The target is an arsenate reductase-related protein from Alicyclobacillus, possibly a single domain of it: MYSLYHLYGYRRCSTCRNAQAFLERLGADVSFHDIVEHPPDVATLHTWLEAVGGDIRSLVNTRGEVYRRRGLKEVAWPVDTWLEEMHRDGKLIRRPVLVTPSERVIVGFDEAAYRDAVAEEQAP

The starting design is an 81-residue minibinder: SSKYYYEKYEFDKLGYSFEIEFYTKSKEDFELIESYVEDMKEAKSKNDFLEQYNELKDIIQELEEKGEIKAKISLKLLSSQ

The predicted pose of the binder on its target:
Amino acid sequence: MYSLYHLYGYRRCSTCRNAQAFLERLGADVSFHDIVEHPPDVATLHTWLEAVGGDIRSLVNTRGEVYRRRGLKEVAWPVDTWLEEMHRDGKLIRRPVLVTPSERVIVGFDEAAYRDAVAEEQAP
Amino acid sequence: SSKYYYEKYEFDKLGYSFEIEFYTKSKEDFELIESYVEDMKEAKSKNDFLEQYNELKDIIQELEEKGEIKAKISLKLLSSQ
């Protein structure tokens, strides 16, 4: 049975590579999408935001170099501004983002959440 | 082009031995790397420490590929019983 997982990340991100390897060990068929070369559009980002409960900070890569270099700790941007900035620079997006075949969205590499998601997708 | 920023850091934290030695002409890159090292020194959990290290390591690799830094970076698990 073909069930495709979509993993969004950055090809130079070691955590993203670890997440992909983990999913493959669980038997998931994974398609990798580089968010720096092809940043997701705002509509997609808005969908991810809603899927994770609407807190923009859940999608922001606050440990990333762009966040640090631009001093973004000090800004108070509205949500729409965050989404536009993420589209302009995919390094600002927290990674990896897993979208399962049933369109569940998991932000960050969480082994337990990944196991649960793969098990759910395999249920009859 | 005659000025390089240089630093070496070496410390143990949360069961790991961390080392970095690097040269760059970019003051901005130098300060960025130092900010990661400082956050690693202040980390309260292994997860926080490793996330900082992984981000730093990935940045170093990118800068090396662009020819913008010369660096050695390593993390070793300390011998535990």

The site on the target is rich in positive charge. Y10 lies in a strand, S14, T15, E65, R68, R69 and K91 in helices, and R12, C13, N61, R63, G64, R94 and R95 in loops. The binder meets this surface with two helices. Every structure and outcome here is computed, and none has been tested in the laboratory.

Each variant is built on the baseline, the best design so far, and compared with it. Mutations always refer to the binder. Both chains have an E65, so watch which one is meant.

## Variant 1: D39Y/E62R

Problem: What happens when D39Y/E62R removes an acid from each helix of the starting design?

Solution: The variant is a poorer predicted binder. Binder D39 has a salt bridge to target R68, whereas Y39 packs against and hydrogen-bonds to target R63. Binder E62 reaches target Y10, R12 and K91, while sitting near the like-charged target E65. R62 pairs with that glutamate but now faces the positive K91. Binder D58 also loses its hydrogen bonds to target S14. Making the binder less acidic plausibly suits this basic site badly, though neither mutation is isolated.

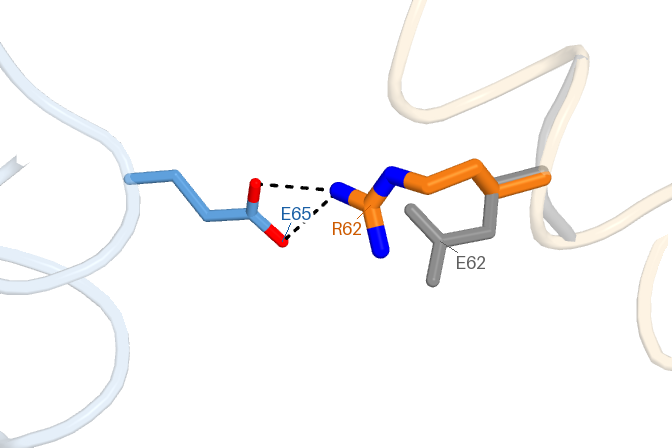
Binder mutation E62R near target E65, with the old binder laid onto the new pose; in the close-ups the old side chain is gray, the new one orange and target residues blue. Only one of the repeated predictions is pictured each time, with dashes for its possible hydrogen bonds; some don't hold up in repeat predictions, and the text doesn't count them.

## Variant 2: L32N/D39E

Problem: How does the first helix respond to L32N/D39E?

Solution: The modelled interface deteriorates sharply, and no reliable pose emerges. In the baseline, binder L32 lies against target E65, R68 and R69, whose long side chains offer carbon surface as well as charge. D39E keeps its charge, so the small, polar asparagine is the likelier culprit, but that is an inference.

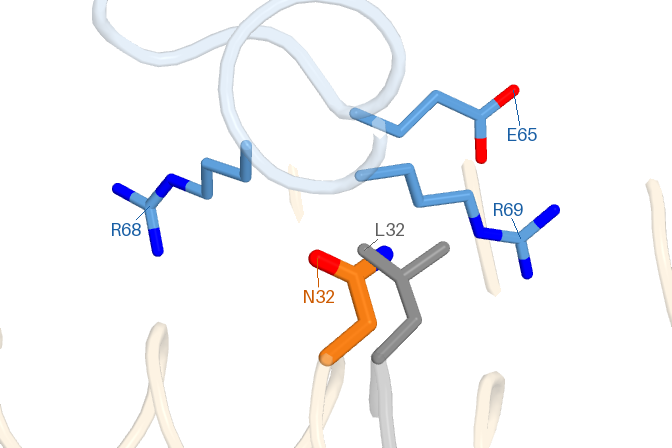
Binder mutation L32N with target E65, R68 and R69.

## Variant 3: D58E/E62I

Problem: What does D58E/E62I do in the second helix?

Solution: This design is expected to be a much weaker binder. Binder D58 nestles against target C13 and S14, hydrogen-bonding to the serine's backbone and side chain. The longer E58 gives this up for a salt bridge with target R95. I62 still touches target R12 but cannot make the glutamate's polar contacts. The new bridge apparently fails to repay these losses.

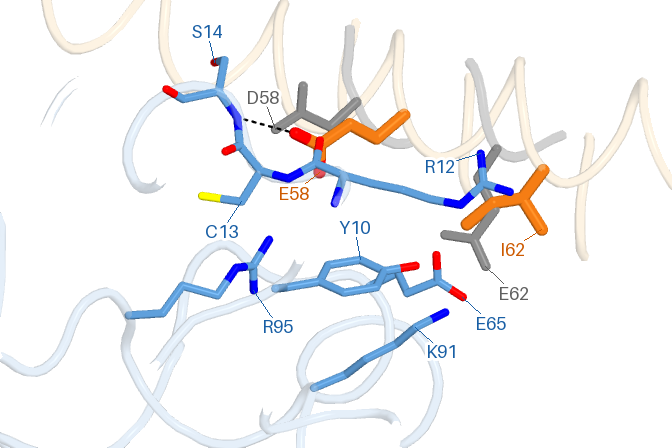
Binder mutations D58E/E62I with target Y10, R12, C13, S14, E65, K91 and R95.

## Variant 4: I59L/E62Q

Problem: How does I59L/E62Q compare with the baseline?

Solution: Predicted binding is about the same. Binder L59 rests on target E65 just as the isoleucine does. Q62 stays against target R12, losing the bonds to target Y10 and K91 but also the repulsion from target E65, effects that may cancel. Elsewhere, binder E51 gains a salt bridge to target R94 and binder L32 slips off target E65. The baseline stays.

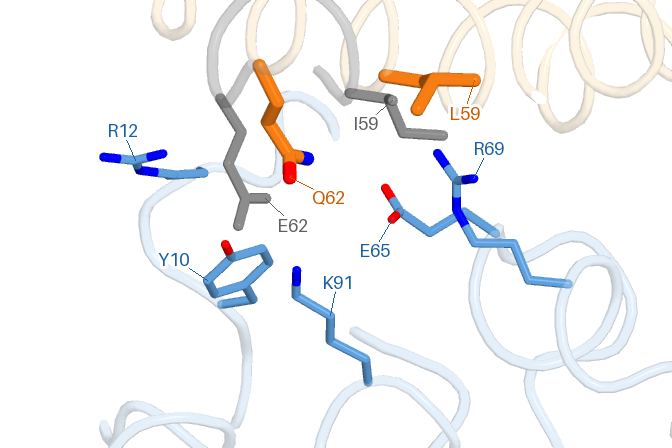
Binder mutations I59L/E62Q with target Y10, R12, E65, R69 and K91.

## Variant 5: D58Q/E62M

Problem: Where does D58Q/E62M leave the design?

Solution: It becomes a far poorer predicted binder, with no dependable placement on the target. The mutations remove the aspartate that holds target S14 and the glutamate that pairs with target K91. Neutral replacements may offer this surface too little, although their contacts cannot be read from so uncertain a model.

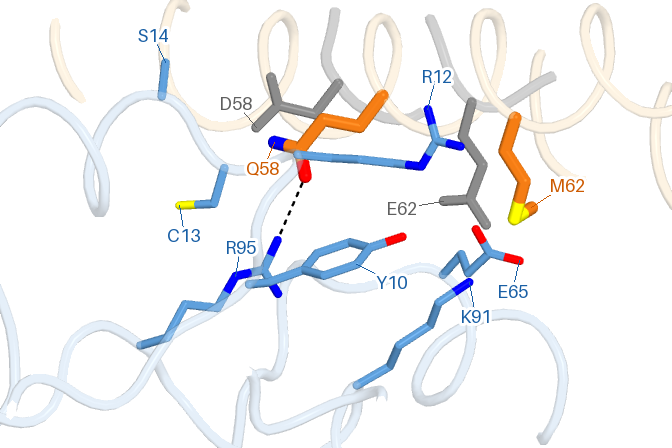
Binder mutations D58Q/E62M with target Y10, R12, C13, S14, E65, K91 and R95.

## Variant 6: Y36F

Problem: Y36F removes a single hydroxyl from the first helix. What follows?

Solution: The modelled interface improves. Binder Y36 packs against target R68 and hydrogen-bonds to it and to the backbone of target R63 and E65. F36 has no such bonds, but its ring lies against both arginines. Binder E62 also loses its bond to target Y10. Perhaps the ring supplies the useful contact, and the hydroxyl's bonds do not repay the cost of taking it out of water. Y36F joins the baseline.

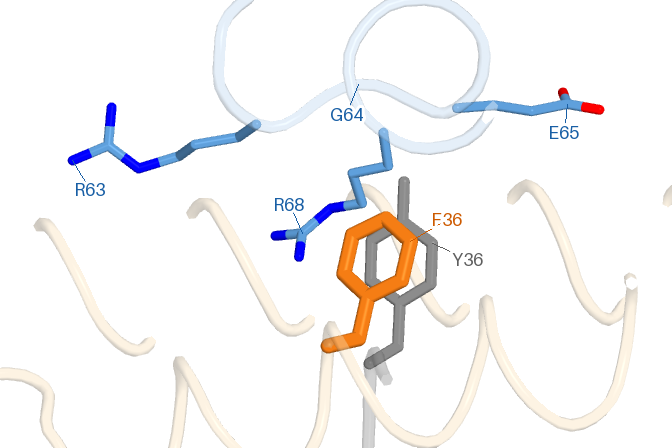
Binder mutation Y36F with target R63, G64, E65 and R68.

## Variant 7: Q52H/E62Q

Problem: What is the effect of Q52H/E62Q on this new baseline?

Solution: A much weaker binder is expected. Binder H52 keeps the glutamine's packing on target R63 and its hydrogen bond to target R68. Q62 loses the salt bridge to target K91, and binder D58 no longer packs against target C13 and S14. Since E62Q is tolerated in variant 4, the histidine or the combination may be responsible. The contacts alone do not explain so large a drop.

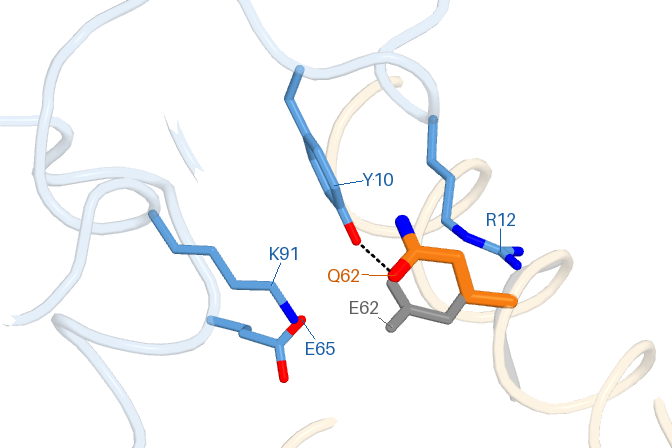
Binder mutation E62Q with target Y10, R12, E65 and K91.

## Variant 8: S35G/D39T

Problem: What comes of S35G/D39T, both in the first helix?

Solution: The modelled interface holds about level. Binder G35 loses the serine's side-chain hydrogen bond to target R68 but keeps the backbone one. T39 replaces a salt bridge to the same arginine with a hydrogen bond. R68 thus still has polar partners, which may be enough. Neither mutation is carried forward.

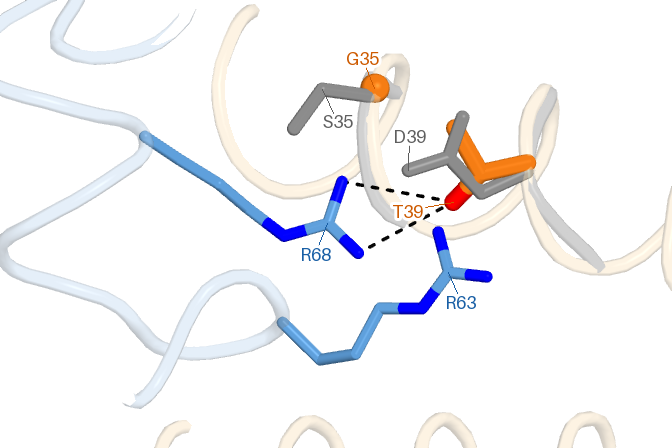
Binder mutations S35G/D39T with target R63 and R68.

## Variant 9: D58N

Problem: D58N swaps an acid for an amide of similar size. How does it fare?

Solution: The result is a far poorer predicted binder. Binder N58 hydrogen-bonds to the backbone of target R12 and abandons the aspartate's contacts with target C13 and S14. A carboxylate is well suited to accepting hydrogen bonds from a backbone NH and a serine hydroxyl at the start of a helix. Taken with variant 3, this single mutation suggests that both charge and short reach matter.

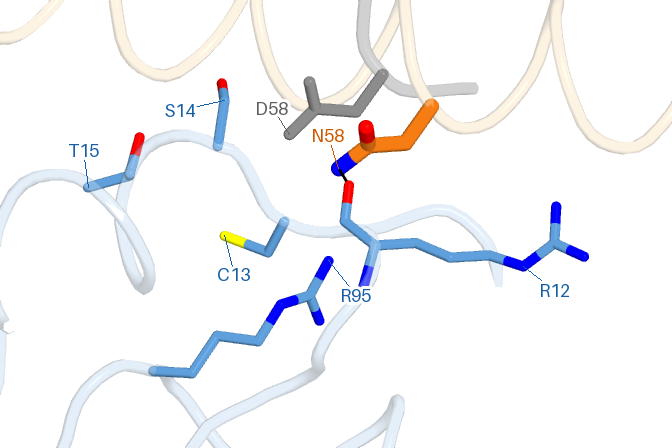
Binder mutation D58N with target R12, C13, S14, T15 and R95.

## Variant 10: E55H

Problem: What does E55H bring to the second helix?

Solution: The modelled interface deteriorates. In the baseline, binder E55 hydrogen-bonds to target N61, touches target G64 and forms a salt bridge with target R95. H55 keeps the N61 bond and leans on target R63, but the bridge is gone. A mostly neutral ring is probably a poor substitute for an acid here.

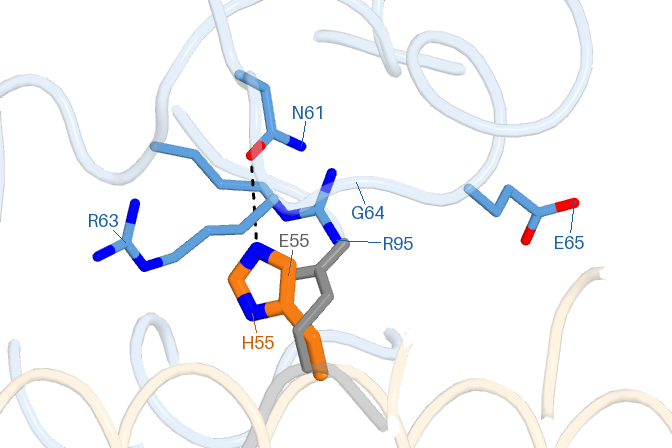
Binder mutation E55H with target N61, R63, G64, E65 and R95.

## Variant 11: S35Y/F36H

Problem: How do the neighbouring mutations S35Y/F36H affect the design?

Solution: Expected binding is much weaker, and the binder finds no trustworthy pose. Baseline S35 and F36 both meet target R68. A bulky tyrosine may crowd a position where serine and glycine fit, and histidine makes the adjacent ring smaller and more polar. Either change could be responsible.

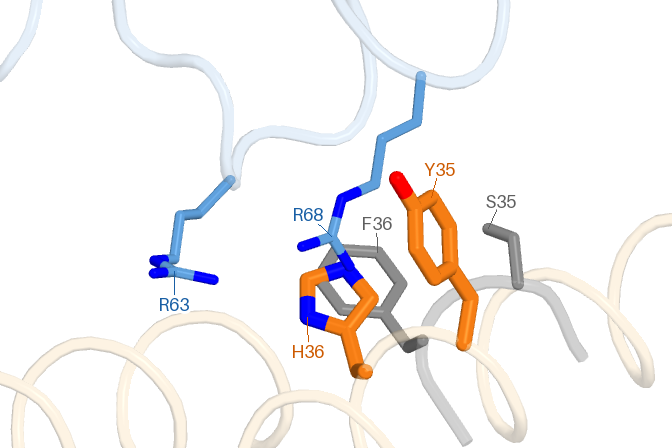
Binder mutations S35Y/F36H with target R63 and R68.

## Variant 12: D29F/D39V

Problem: What if D29F/D39V places two hydrophobic residues on the first helix?

Solution: Predicted binding falls steeply, leaving the pose uncertain. The binder's aspartates at 29 and 39 pair with target R69 and R68, respectively. Neither new side chain can hydrogen-bond to an arginine. Threonine is tolerated at 39 in variant 8, so the trouble may be lost polarity more than lost charge.

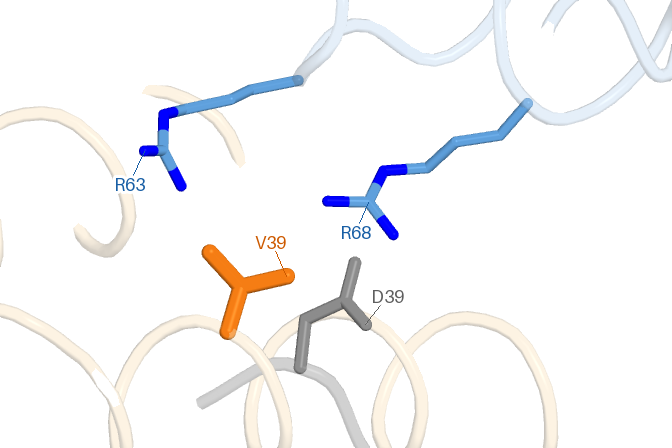
Binder mutation D39V with target R63 and R68.

## Variant 13: L32M

Problem: L32M exchanges one hydrophobic side chain for another. What is the result?

Solution: This is a poorer predicted binder. Binder M32 touches target E65, R68 and R69 just as leucine does, and binder E62 even regains its bond to target Y10. The contacts therefore do not explain the decline. Leucine's branched, less flexible shape may simply fit better.

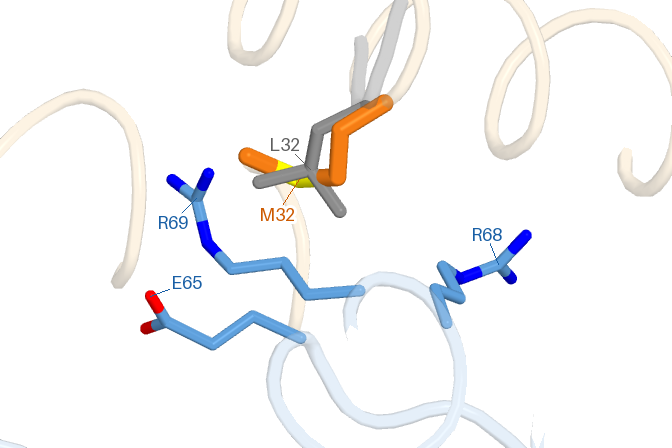
Binder mutation L32M with target E65, R68 and R69.

## Variant 14: E28Y/E55D

Problem: How does the design take E28Y/E55D, one mutation in each helix?

Solution: It is expected to be a weaker binder. Binder residue 28 only grazes target R69, before and after. Binder D55 keeps its charge but loses target N61, G64 and R95, merely brushing target R63. Binder Q52 also loses its bond to target R68. The shorter acid probably cannot reach its partners, though E28Y may contribute.

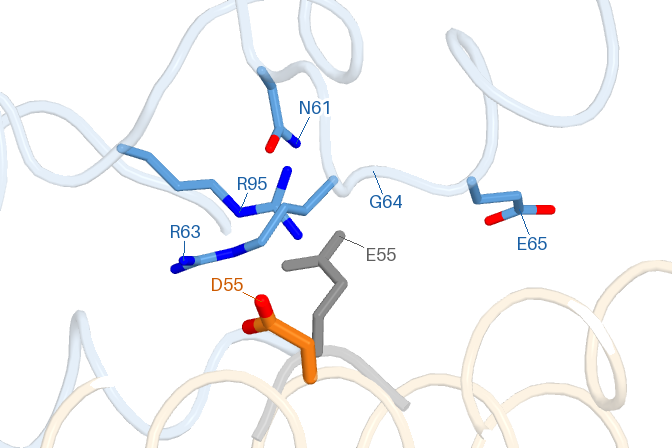
Binder mutation E55D with target N61, R63, G64, E65 and R95.

## Variant 15: E51D

Problem: What happens when E51D shortens another acid of the second helix?

Solution: Predicted binding is essentially unchanged. Binder E51 forms salt bridges with target R63 and R94, while D51 makes no lasting contact. Binder E62 recovers its bond to target Y10. The lost bridges seem to add little, perhaps because water competes for them. The baseline keeps E51.

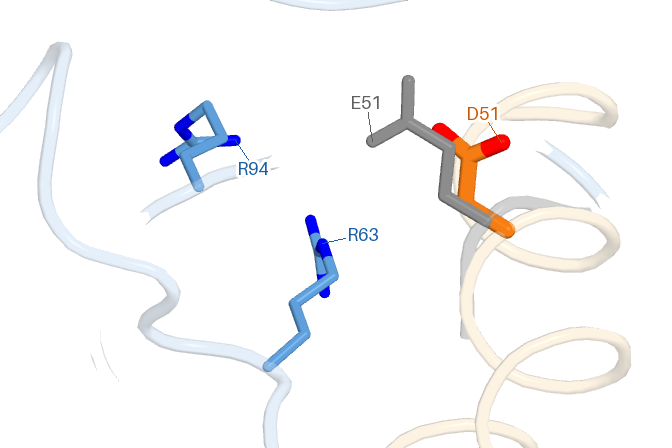
Binder mutation E51D with target R63 and R94.

## Variant 16: F36Q/E65W

Problem: What should we expect from F36Q/E65W?

Solution: The modelled interface deteriorates greatly. Binder Q36 packs on target R68 and hydrogen-bonds to it and to the backbone of target R63, recalling the original tyrosine without its ring. Binder W65 rests against target R12 in place of a salt bridge, and binder E62 stops packing on R12. Losing the ring, the bridge or both could account for the drop.

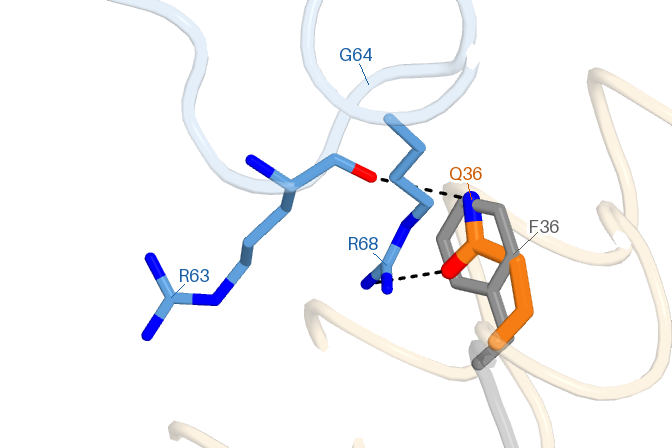
Binder mutation F36Q with target R63, G64 and R68.

## Variant 17: D29N/Q52I

Problem: How does D29N/Q52I, spanning both helices, perform?

Solution: The variant is a better predicted binder. Binder N29 holds target R69 by a hydrogen bond instead of a salt bridge. I52 loses the glutamine's bond to target R68 but still packs against target R63. Binder E55 shifts its packing from target G64 to R63, and binder E51 loses its bridge to that arginine. A nonpolar neighbour may suit R63's carbon chain, but neither mutation is tested alone. Both enter the baseline.

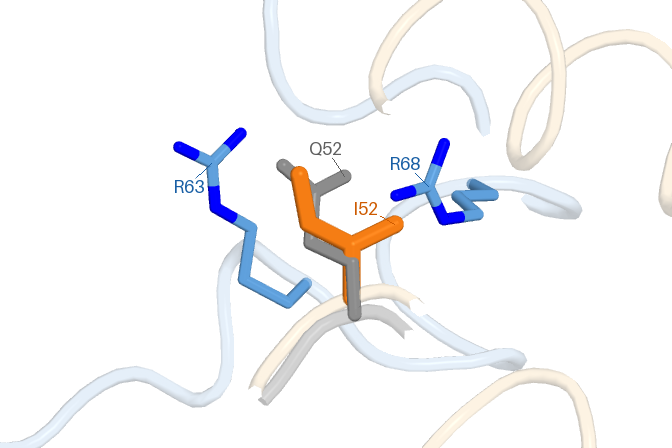
Binder mutation Q52I with target R63 and R68.

## Variant 18: L32R

Problem: What does L32R do to the updated baseline?

Solution: A far weaker binder is expected, with no credible pose. Binder L32 sits against target E65, R68 and R69. An arginine might pair with the glutamate, but it would also bring positive charge beside the target's arginines and remove leucine's compact hydrophobic surface.

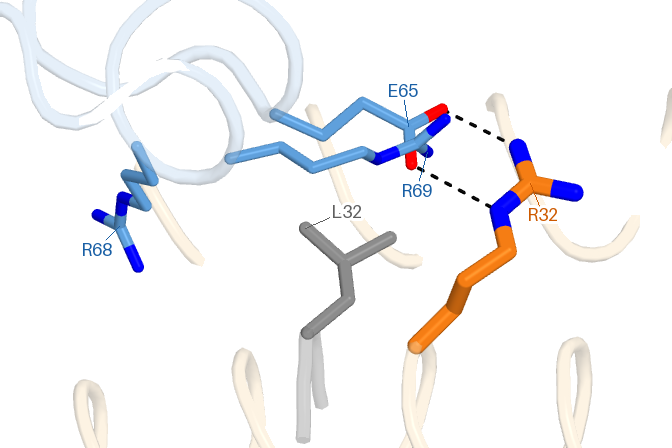
Binder mutation L32R with target E65, R68 and R69.

## What the predictions favor

The best design is variant 17, which carries D29N/Y36F/Q52I: SSKYYYEKYEFDKLGYSFEIEFYTKSKENFELIESFVEDMKEAKSKNDFLEIYNELKDIIQELEEKGEIKAKISLKLLSSQ

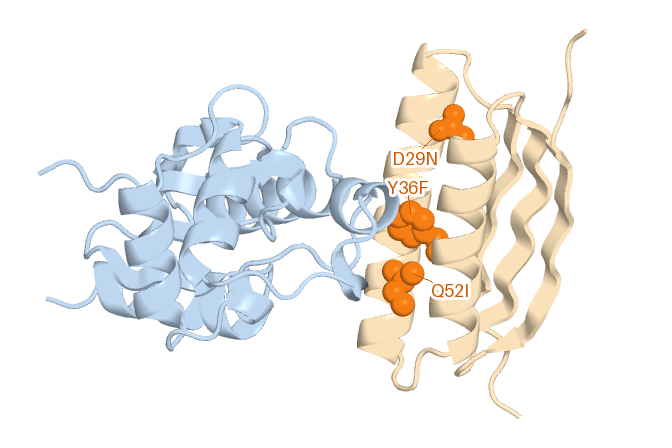
The whole final complex, with the target pale blue, the binder pale orange and side chains that differ from the start as orange spheres.

This design is a far better predicted binder than the start, and its interface is modelled with confidence.

The predictions favor precisely placed acids together with nonpolar packing against the target's arginines. Single mutations give the clearest evidence: the binder does best with aspartate at 58 for target C13 and S14, glutamate at 55 for target R95, leucine at 32 against target E65, R68 and R69, and phenylalanine at 36 against target R68.

Paired mutations suggest, less firmly, isoleucine at 52 beside target R63, a polar residue at 29 for target R69, and a small residue at 35 and a hydrogen-bonding one at 39 for target R68. Binder E62 and E65, facing target K91 and R12, are reasonable to keep, although glutamine at 62 is tolerated in one setting. Binder positions 51 and 59 accept conservative changes.

The changes to avoid are neutralizing or resizing the binder's acids at 55 and 58, putting polar or positive side chains at 32, and probably adding bulk at 35 or removing the ring at 36. Extra hydrogen bonds alone do not make a better predicted binder against this target.